# Side-chain swaps in a nanobody against a ribbon-helix-helix protein

The starting design is a nanobody that rests its three binding loops, the CDRs, against a mostly helical surface. Its target is a ribbon-helix-helix domain-containing protein from Alphaproteobacteria, or possibly one domain of it.

Target sequence: MNRPLKRSFRIRGHRTSLSLEEPFWEALREIADSENKTLAGLVAEIDAKRNATASGLSGAIRVFILDHYRRRYRDDM

Starting design: DVQLQASGGGSVQAGGSLRLSCVASQNLKPYQLVGWYRQVPGSQRERVALIIVIIPHYAGSVEGRFTISRDNAKNSIYLQMNNLKPEDSAVYYCRAASNSDYWGQGTQVTVSS

Modelled complex:
């Protein structure tokens, strides 16, 4: 079952709420751990890098996670 | 370490179906990439179908005919292969990866015309 789960963060002094499916939260935590970052820290980095476009933050995080694993495990190498 | 055991291969006539299974020795839930690859002797191993987190991705040659799924309760990854073609003949390998990268030993699929 993959209902989005809401979690709140403080990012640059603001409270931000995000909704992601549990498997995406687990993947985001794994990435944060592998890079020696807090979950909130990684979310802040993703938010900053998306150049404040109209895209939703939750969507940007899903794309970041998928790109992370796709680049890491490409089969055409 | 995780051990992956692939099974379900065999011989089938073109147009037929097979279902591959891959059973892990440990819980698969931590593995953010699971999937199936295939290899014909003398060629490079190629991607067939992956699940990255919860999103499936397919090679163009199998899209619409193959369906990948995972069942974390059974520590298993499946590949349903329909409308098989002789070009699908290969050894099929399952994979589970996150920070670590594990491969099954393969199961032979042979499709005769």
């Amino acid at each position: 079952m993959n209902r989005p789960l809401k979690r709140s963060f403080r990012i640059r002094g603001h409270r931000t709420s995000l909704s992601l499916e549990e498997p995406f939260w687990e993947a985001l935590r794994e990435i944060a751990d592998s890079e020696n970052k807090t979950l909130a820290g990684l979310v802040a980095e993703i938010d900053a890098k998306r150049n404040a476009t109209a895209s939703g933050l939750s969507g940007a995080i899903r794309v970041f996670i998928l790109d992370h694993y796709r680049r890491r495990y490409r089969d055409d190498m | 370490d995780v051990q992956l055991q692939a099974s379900g291969g065999g011989s089938v006539q073109a147009g037929g179906s097979l279902r591959l299974s891959c059973v892990a020795s440990q819980n698969l839930k931590p593995y953010q990439l699971v999937g199936w690859y295939r290899q014909v002797p003398g060629s490079q191993r190629e991607r067939v179908a992956l699940i990255i987190v919860i999103i499936p991705h397919y090679a163009g040659s199998v899209e619409g005919r193959f369906t990948i799924s995972r069942d974390n309760a059974k520590n298993s990854i499946y590949l349903q292969m329909n409308n098989l073609k002789p070009e699908d003949s290969a050894v099929y390998y399952c994979r589970a990866a996150s920070n670590s990268d594990y491969w099954g030993q393969g199961t032979q699929v042979t499709v005769s015309s």

Every structure and outcome here is a computational prediction, and none comes from an assay. Residues are numbered sequentially along each chain, without an antibody numbering scheme.

In CDR1, K29 forms a salt bridge with target E26, Q32 lies against target A27 and Y69, and L33 meets target Y73. In CDR2, I52, V53, I54 and I55 together cover target P23, F24, L66, Y69 and R70. In CDR3, R95 and A97 contact target Y73, while S98 hydrogen-bonds to target E30 and Y73. Framework residues Y37 and R47 reach target D75.

Each candidate is built from and compared with the parent, the best design so far.

## V53I and R95Y

Q: What happens when the nanobody takes V53I and R95Y?

A: The candidate ranks worse, so the parent stays. In the parent, V53 touches target P23 and F24, and R95 lies against target Y73. The candidate has no reliable pose, so its contacts cannot show which swap is responsible.

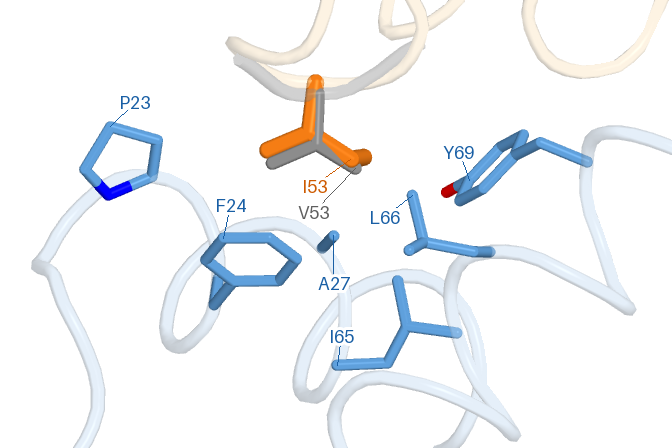
V53I is shown with the old side chain gray, the new one orange, and target residues including P23, F24 and L66 blue. In every panel, a dashed line is a polar contact in that particular model; the text goes by what most predictions agree on, which may be fewer bonds.

## I55V

Q: Does trimming a side chain with I55V matter?

A: Predicted binding is about the same, and the parent is kept. Valine reaches target L66 as isoleucine does, suggesting that the extra carbon adds little here.

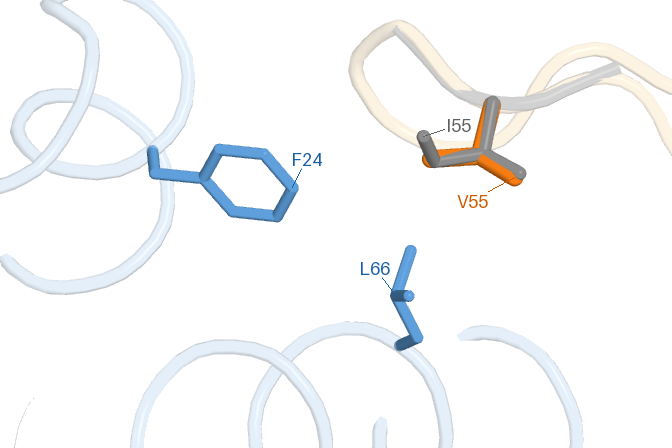
I55V is shown beside target F24 and L66.

## L33N and R95H

Q: How do L33N and R95H fare together?

A: They rank far worse, with no dependable pose. Both original residues lean on target Y73. Polar asparagine and shorter histidine may cover its ring less well, though their effects cannot be separated.

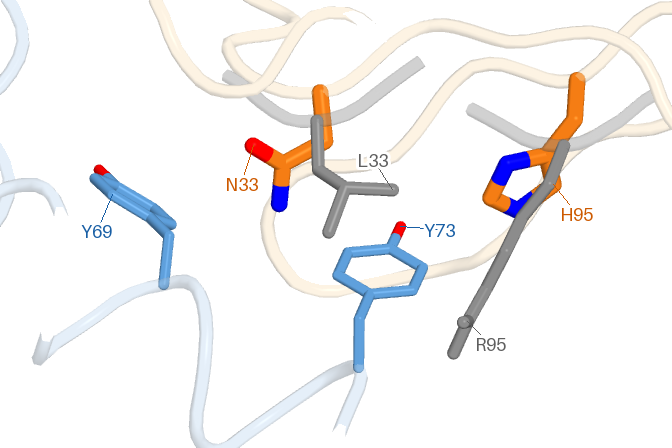
L33N and R95H appear with target Y69 and Y73.

## I52T and I54N

Q: What if I52T and I54N make CDR2 more polar?

A: This candidate is predicted to bind far more weakly, and its placement is uncertain. The parent's I52 contacts target L66, Y69 and R70, while its I54 covers target P23 and F24. Polar groups are costly to bury without partners, so they probably suit this largely oily patch poorly.

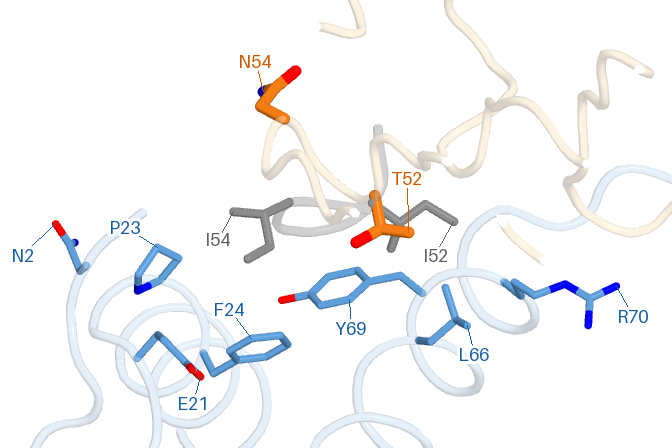
I52T and I54N are drawn with target residues including P23, F24, L66 and Y69.

## I54N and S98Q

Q: What comes of pairing I54N with S98Q?

A: The pair ranks far worse and has no clear pose. It replaces both the hydrophobic partner of target P23 and F24 and the serine bonded to target E30 and Y73. Suspicion falls on I54N, shared with the previous candidate, but neither isolates it.

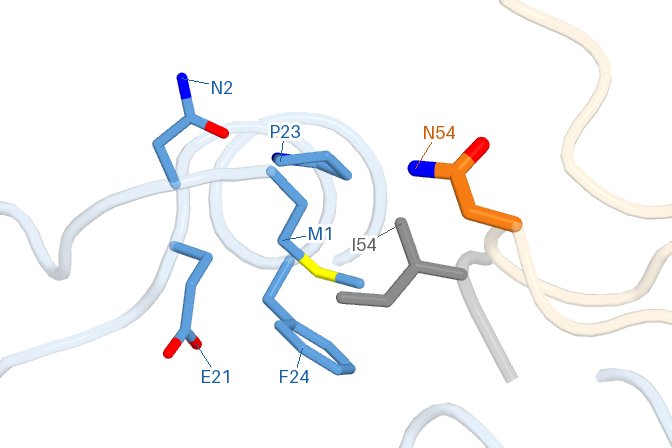
I54N is shown near target N2, E21, P23 and F24.

## L33R and I54V

Q: Where do L33R and I54V leave the design?

A: Predicted binding is far weaker, with no trustworthy placement. L33R puts a charge where leucine meets target Y73, and I54V shortens the side chain against target P23 and F24. Either could cost hydrophobic contact.

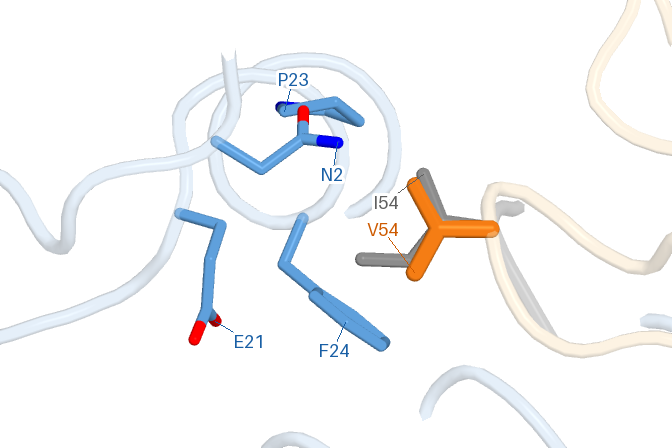
I54V is laid onto the parent's pose beside target N2, E21, P23 and F24.

## V53W, R95V and S100Y

Q: What is the effect of V53W, R95V and S100Y?

A: The candidate ranks far worse and cannot be placed reliably. Tryptophan may crowd valine's spot by target P23 and F24. The other swaps confuse the picture, since the parent's R95 rests on target Y73 and its S100 grazes that residue.

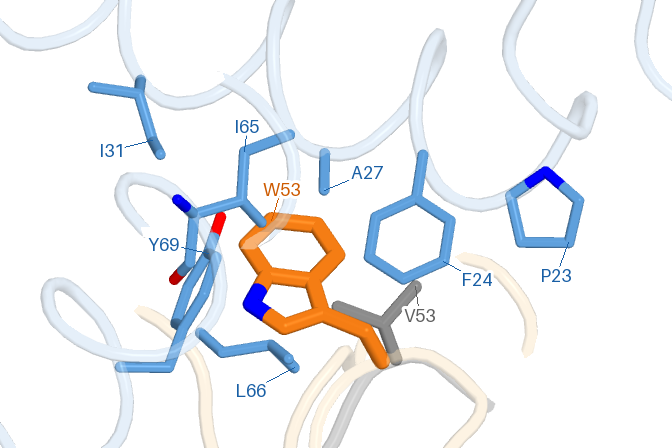
V53W is overlaid on the parent's pose among target residues including P23, F24, I65 and Y69.

## P30A, A97S and S98F

Q: How does the nanobody respond to P30A, A97S and S98F?

A: It is expected to bind far more weakly, and no firm pose emerges. In the parent, P30 only brushes target E30, A97 contacts target Y73, and S98 bonds to both. Phenylalanine cannot supply serine's side-chain hydrogen bond, which is one possible cause.

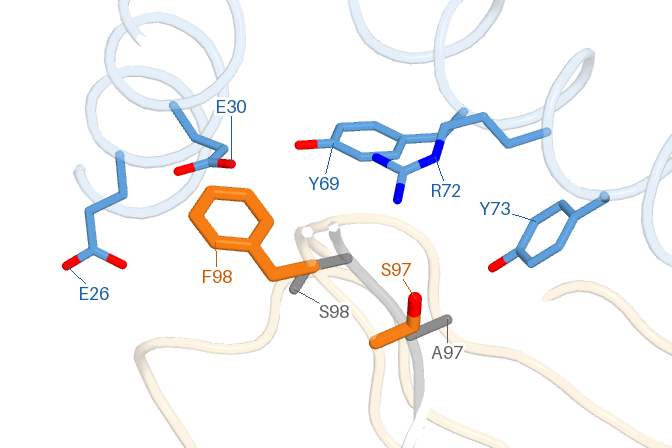
S98F and A97S appear with target residues including E30, R72 and Y73.

## V53A, R95S and S100R

Q: What follows from V53A, R95S and S100R?

A: The ranking is far worse, and the pose is unresolved. Smaller side chains may leave gaps where V53 meets target P23 and F24 and where R95 meets target Y73. S100R also adds a charge at the edge of the interface.

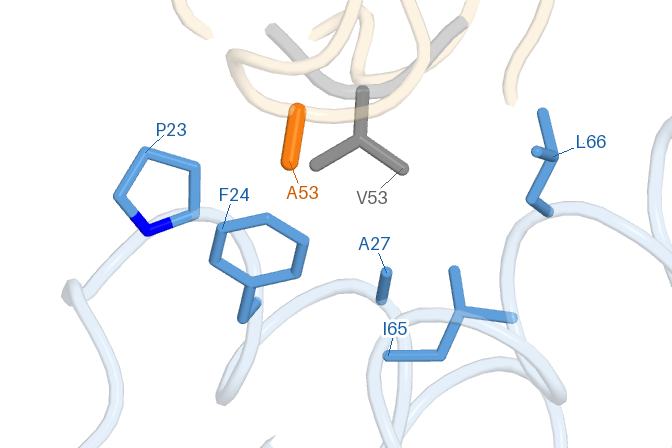
V53A is shown with target P23, F24, A27, I65 and L66.

## V53A, I55V and S100D

Q: And if V53A comes with I55V and S100D?

A: This combination ranks far worse, without a credible pose. I55V alone is neutral, so the likelier causes are less coverage of target P23 and F24, or the new acid near target Y73.

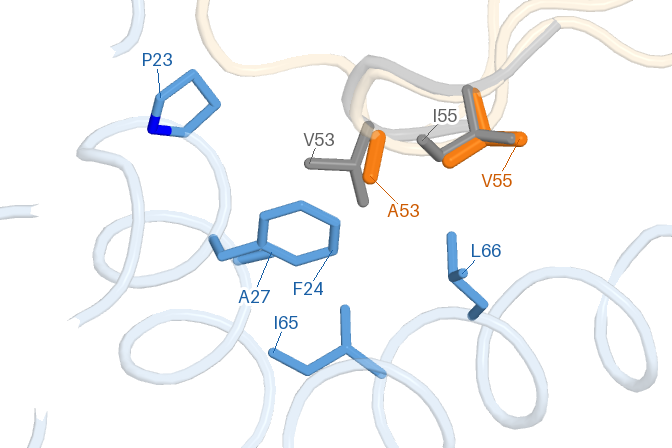
V53A and I55V are laid onto the parent's pose near target P23, F24 and L66.

## N99Y

Q: What does N99Y do in CDR3?

A: The candidate is predicted to bind more tightly and becomes the parent. Asparagine only skims target E30, S34, R72 and Y73. Tyrosine lies against the first three, hydrogen-bonds to target S34 and H68, and makes a backbone hydrogen bond with Y73. Its larger ring and hydroxyl plausibly turn near misses into useful contacts.

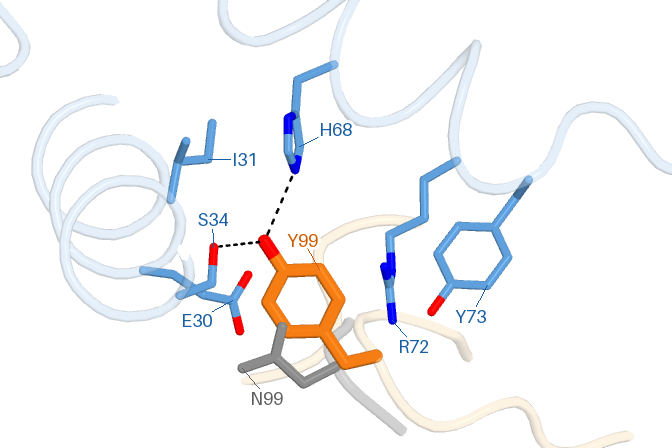
N99Y is drawn with target residues including E30, S34, H68 and R72.

## I52Y and S98A

Q: How do I52Y and S98A compare with this new parent?

A: They rank far worse, leaving the placement in doubt. Tyrosine may be too bulky for isoleucine's site against target L66, Y69 and R70. Alanine, meanwhile, lacks a hydroxyl to offer target E30.

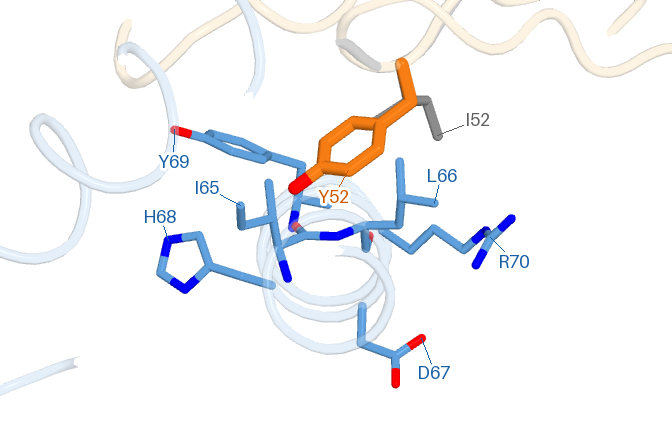
I52Y is overlaid on the parent's pose near target L66, Y69 and R70.

## Q32H, L33F and H57E

Q: What results from Q32H, L33F and H57E?

A: The candidate ranks better, and all three swaps carry forward alongside N99Y. H32 keeps target A27 and Y69 and adds E26. F33 spans target Y69 and Y73, where leucine reaches only Y73. E57 forms a salt bridge with target R70, which histidine hardly touches. Nearby, the binder's V53 trades target L66 for Y69. Aromatic packing and charge pairing may both help, but no single swap can take the credit.

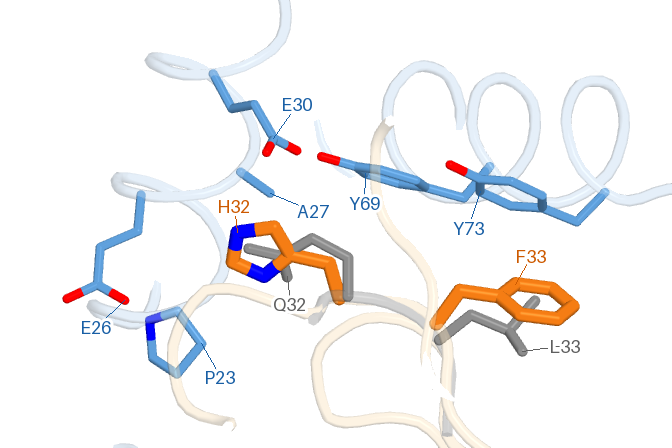
Q32H and L33F appear with target residues including E26, A27, Y69 and Y73.

## I55V and Y99N

Q: What if I55V is combined with Y99N, which restores the original asparagine?

A: Predicted binding is tighter, making this the new parent. V55 keeps target L66 but loses the F24 contact that I55 has at this stage. N99 retains only target E30, giving up tyrosine's hydrogen bonds, and S98 loses a backbone bond to target R72. Elsewhere, the binder's F33, R47 and L50 all gain contact with target R74. The local losses do not explain the result, though a shift toward R74 might.

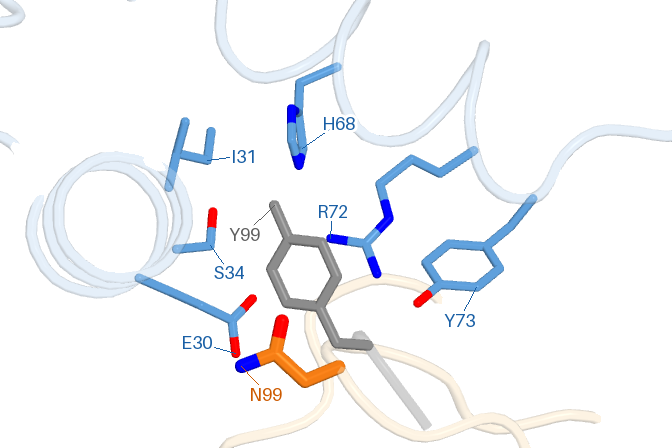
Y99N is shown with target residues including E30, S34, H68 and R72.

## I52E

Q: How does a charge in CDR2, through I52E, affect the design?

A: It ranks far worse and has no reliable pose. The parent's I52 sits against target L66 and Y69. This lone swap suggests that burying an acid there is costly, even with target R70 nearby.

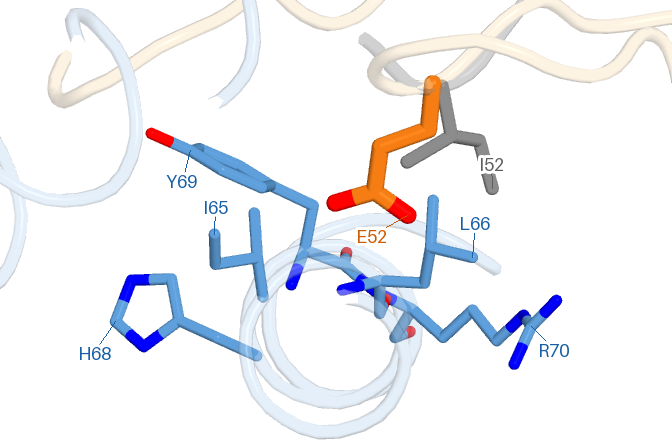
I52E is laid onto the parent's pose near target L66, Y69 and R70.

## E57G

Q: What happens when E57G removes a side chain?

A: The candidate is predicted to bind far more weakly. In the parent, E57 forms salt bridges with target R70 and R74, whereas glycine makes no lasting contact. The binder's F33, R47 and L50 also lose R74. Regained contacts, from I52 to target R70 and from S98 to target R72, do not compensate. The glutamate probably both pairs charges and holds R74 in place.

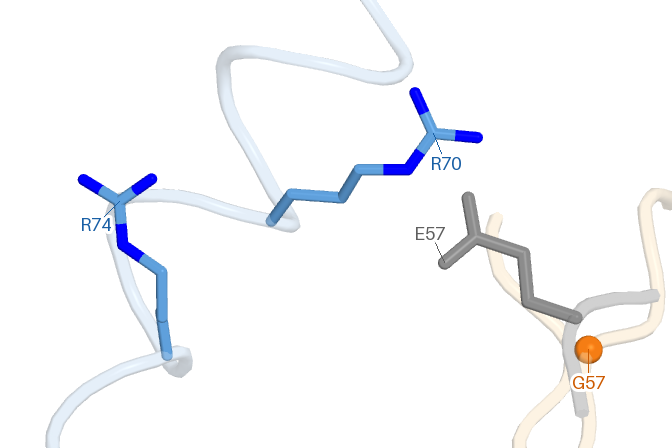
E57G is shown beside target R70 and R74.

## L50I and V53E

Q: Where do L50I and V53E rank?

A: They rank far worse, with the pose uncertain. V53E brings a charge to valine's site against target P23, F24 and Y69, a likely mismatch. L50I reshapes a partner of target R74 and may also contribute.

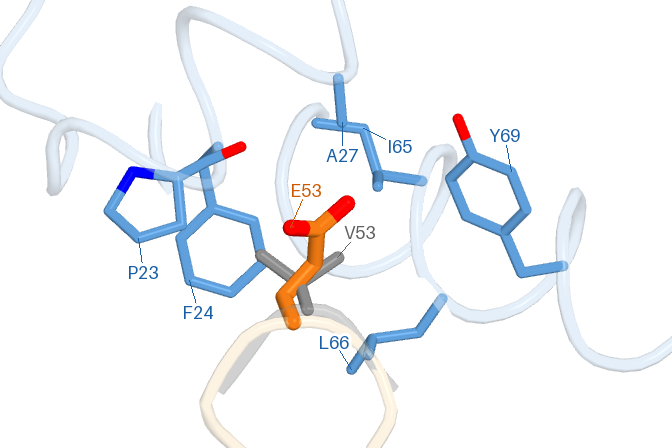
V53E appears among target residues including P23, F24, L66 and Y69.

## K29R and V53M

Q: What do K29R and V53M change?

A: Predicted binding is far weaker, so the parent stays. R29 preserves the salt bridge with target E26. M53 keeps target P23, F24 and Y69 and adds A27, I65 and L66, while framework Y37 gains target M77. However, H32 loses target E26, and I54 loses target E21 and P23. Methionine may displace its neighbours as it reaches further, although K29R cannot be ruled out.

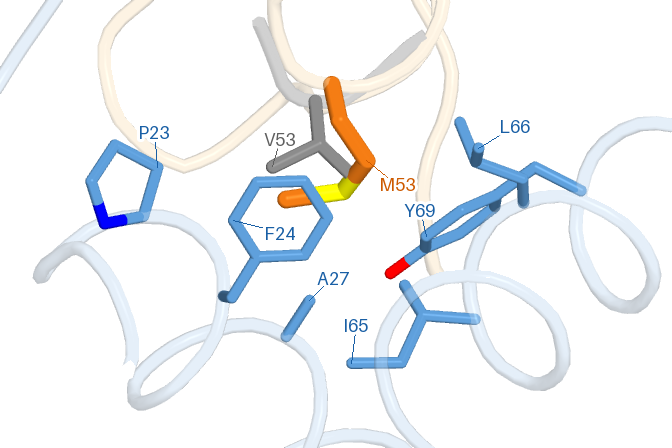
V53M is drawn with target P23, F24, A27, I65, L66 and Y69.

## Q32H, L33F, I55V and H57E together

The best design overall comes from the I55V and Y99N candidate. It differs from the start by Q32H, L33F, I55V and H57E, ranks far better than the start, and has a confidently predicted interface.

Final design: DVQLQASGGGSVQAGGSLRLSCVASQNLKPYHFVGWYRQVPGSQRERVALIIVIVPEYAGSVEGRFTISRDNAKNSIYLQMNNLKPEDSAVYYCRAASNSDYWGQGTQVTVSS

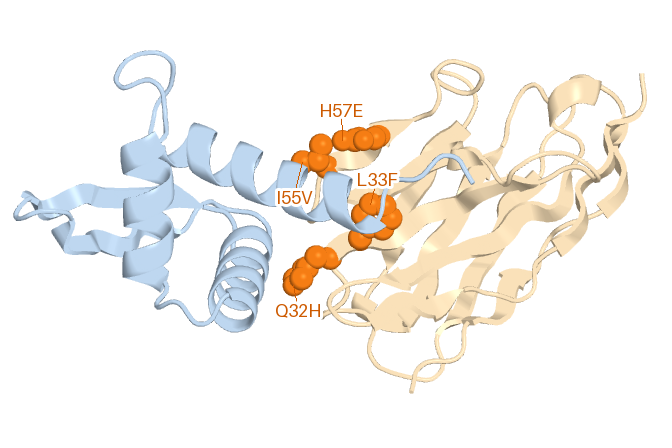
The whole final complex shows the target in pale blue, the binder in pale orange, and side chains that differ from the start as orange spheres.

## What this target wants

The predictions favor compact, branched hydrophobic side chains at binder positions 52 to 55, covering target P23, F24, L66 and Y69. Isoleucine suits 52 and 54, valine suits 53, and either serves at 55. They also favor glutamate at 57, facing target R70 and R74, with the binder's L50 alongside R74.

Around target Y73, the favored arrangement is an aromatic F33, a long R95 and a small A97, with S98 hydrogen-bonding to target E30. In CDR1, a positive residue at 29 pairs with target E26, and H32 lies against target E26, A27 and Y69. Tyrosine at 99 helps in one setting but is not essential.

The clearest things to avoid are an acid at 52 and the loss of the glutamate at 57, each shown by a lone swap. Combined swaps argue more tentatively against polar residues at 53 or 54, resizing V53, and replacing R95 or S98.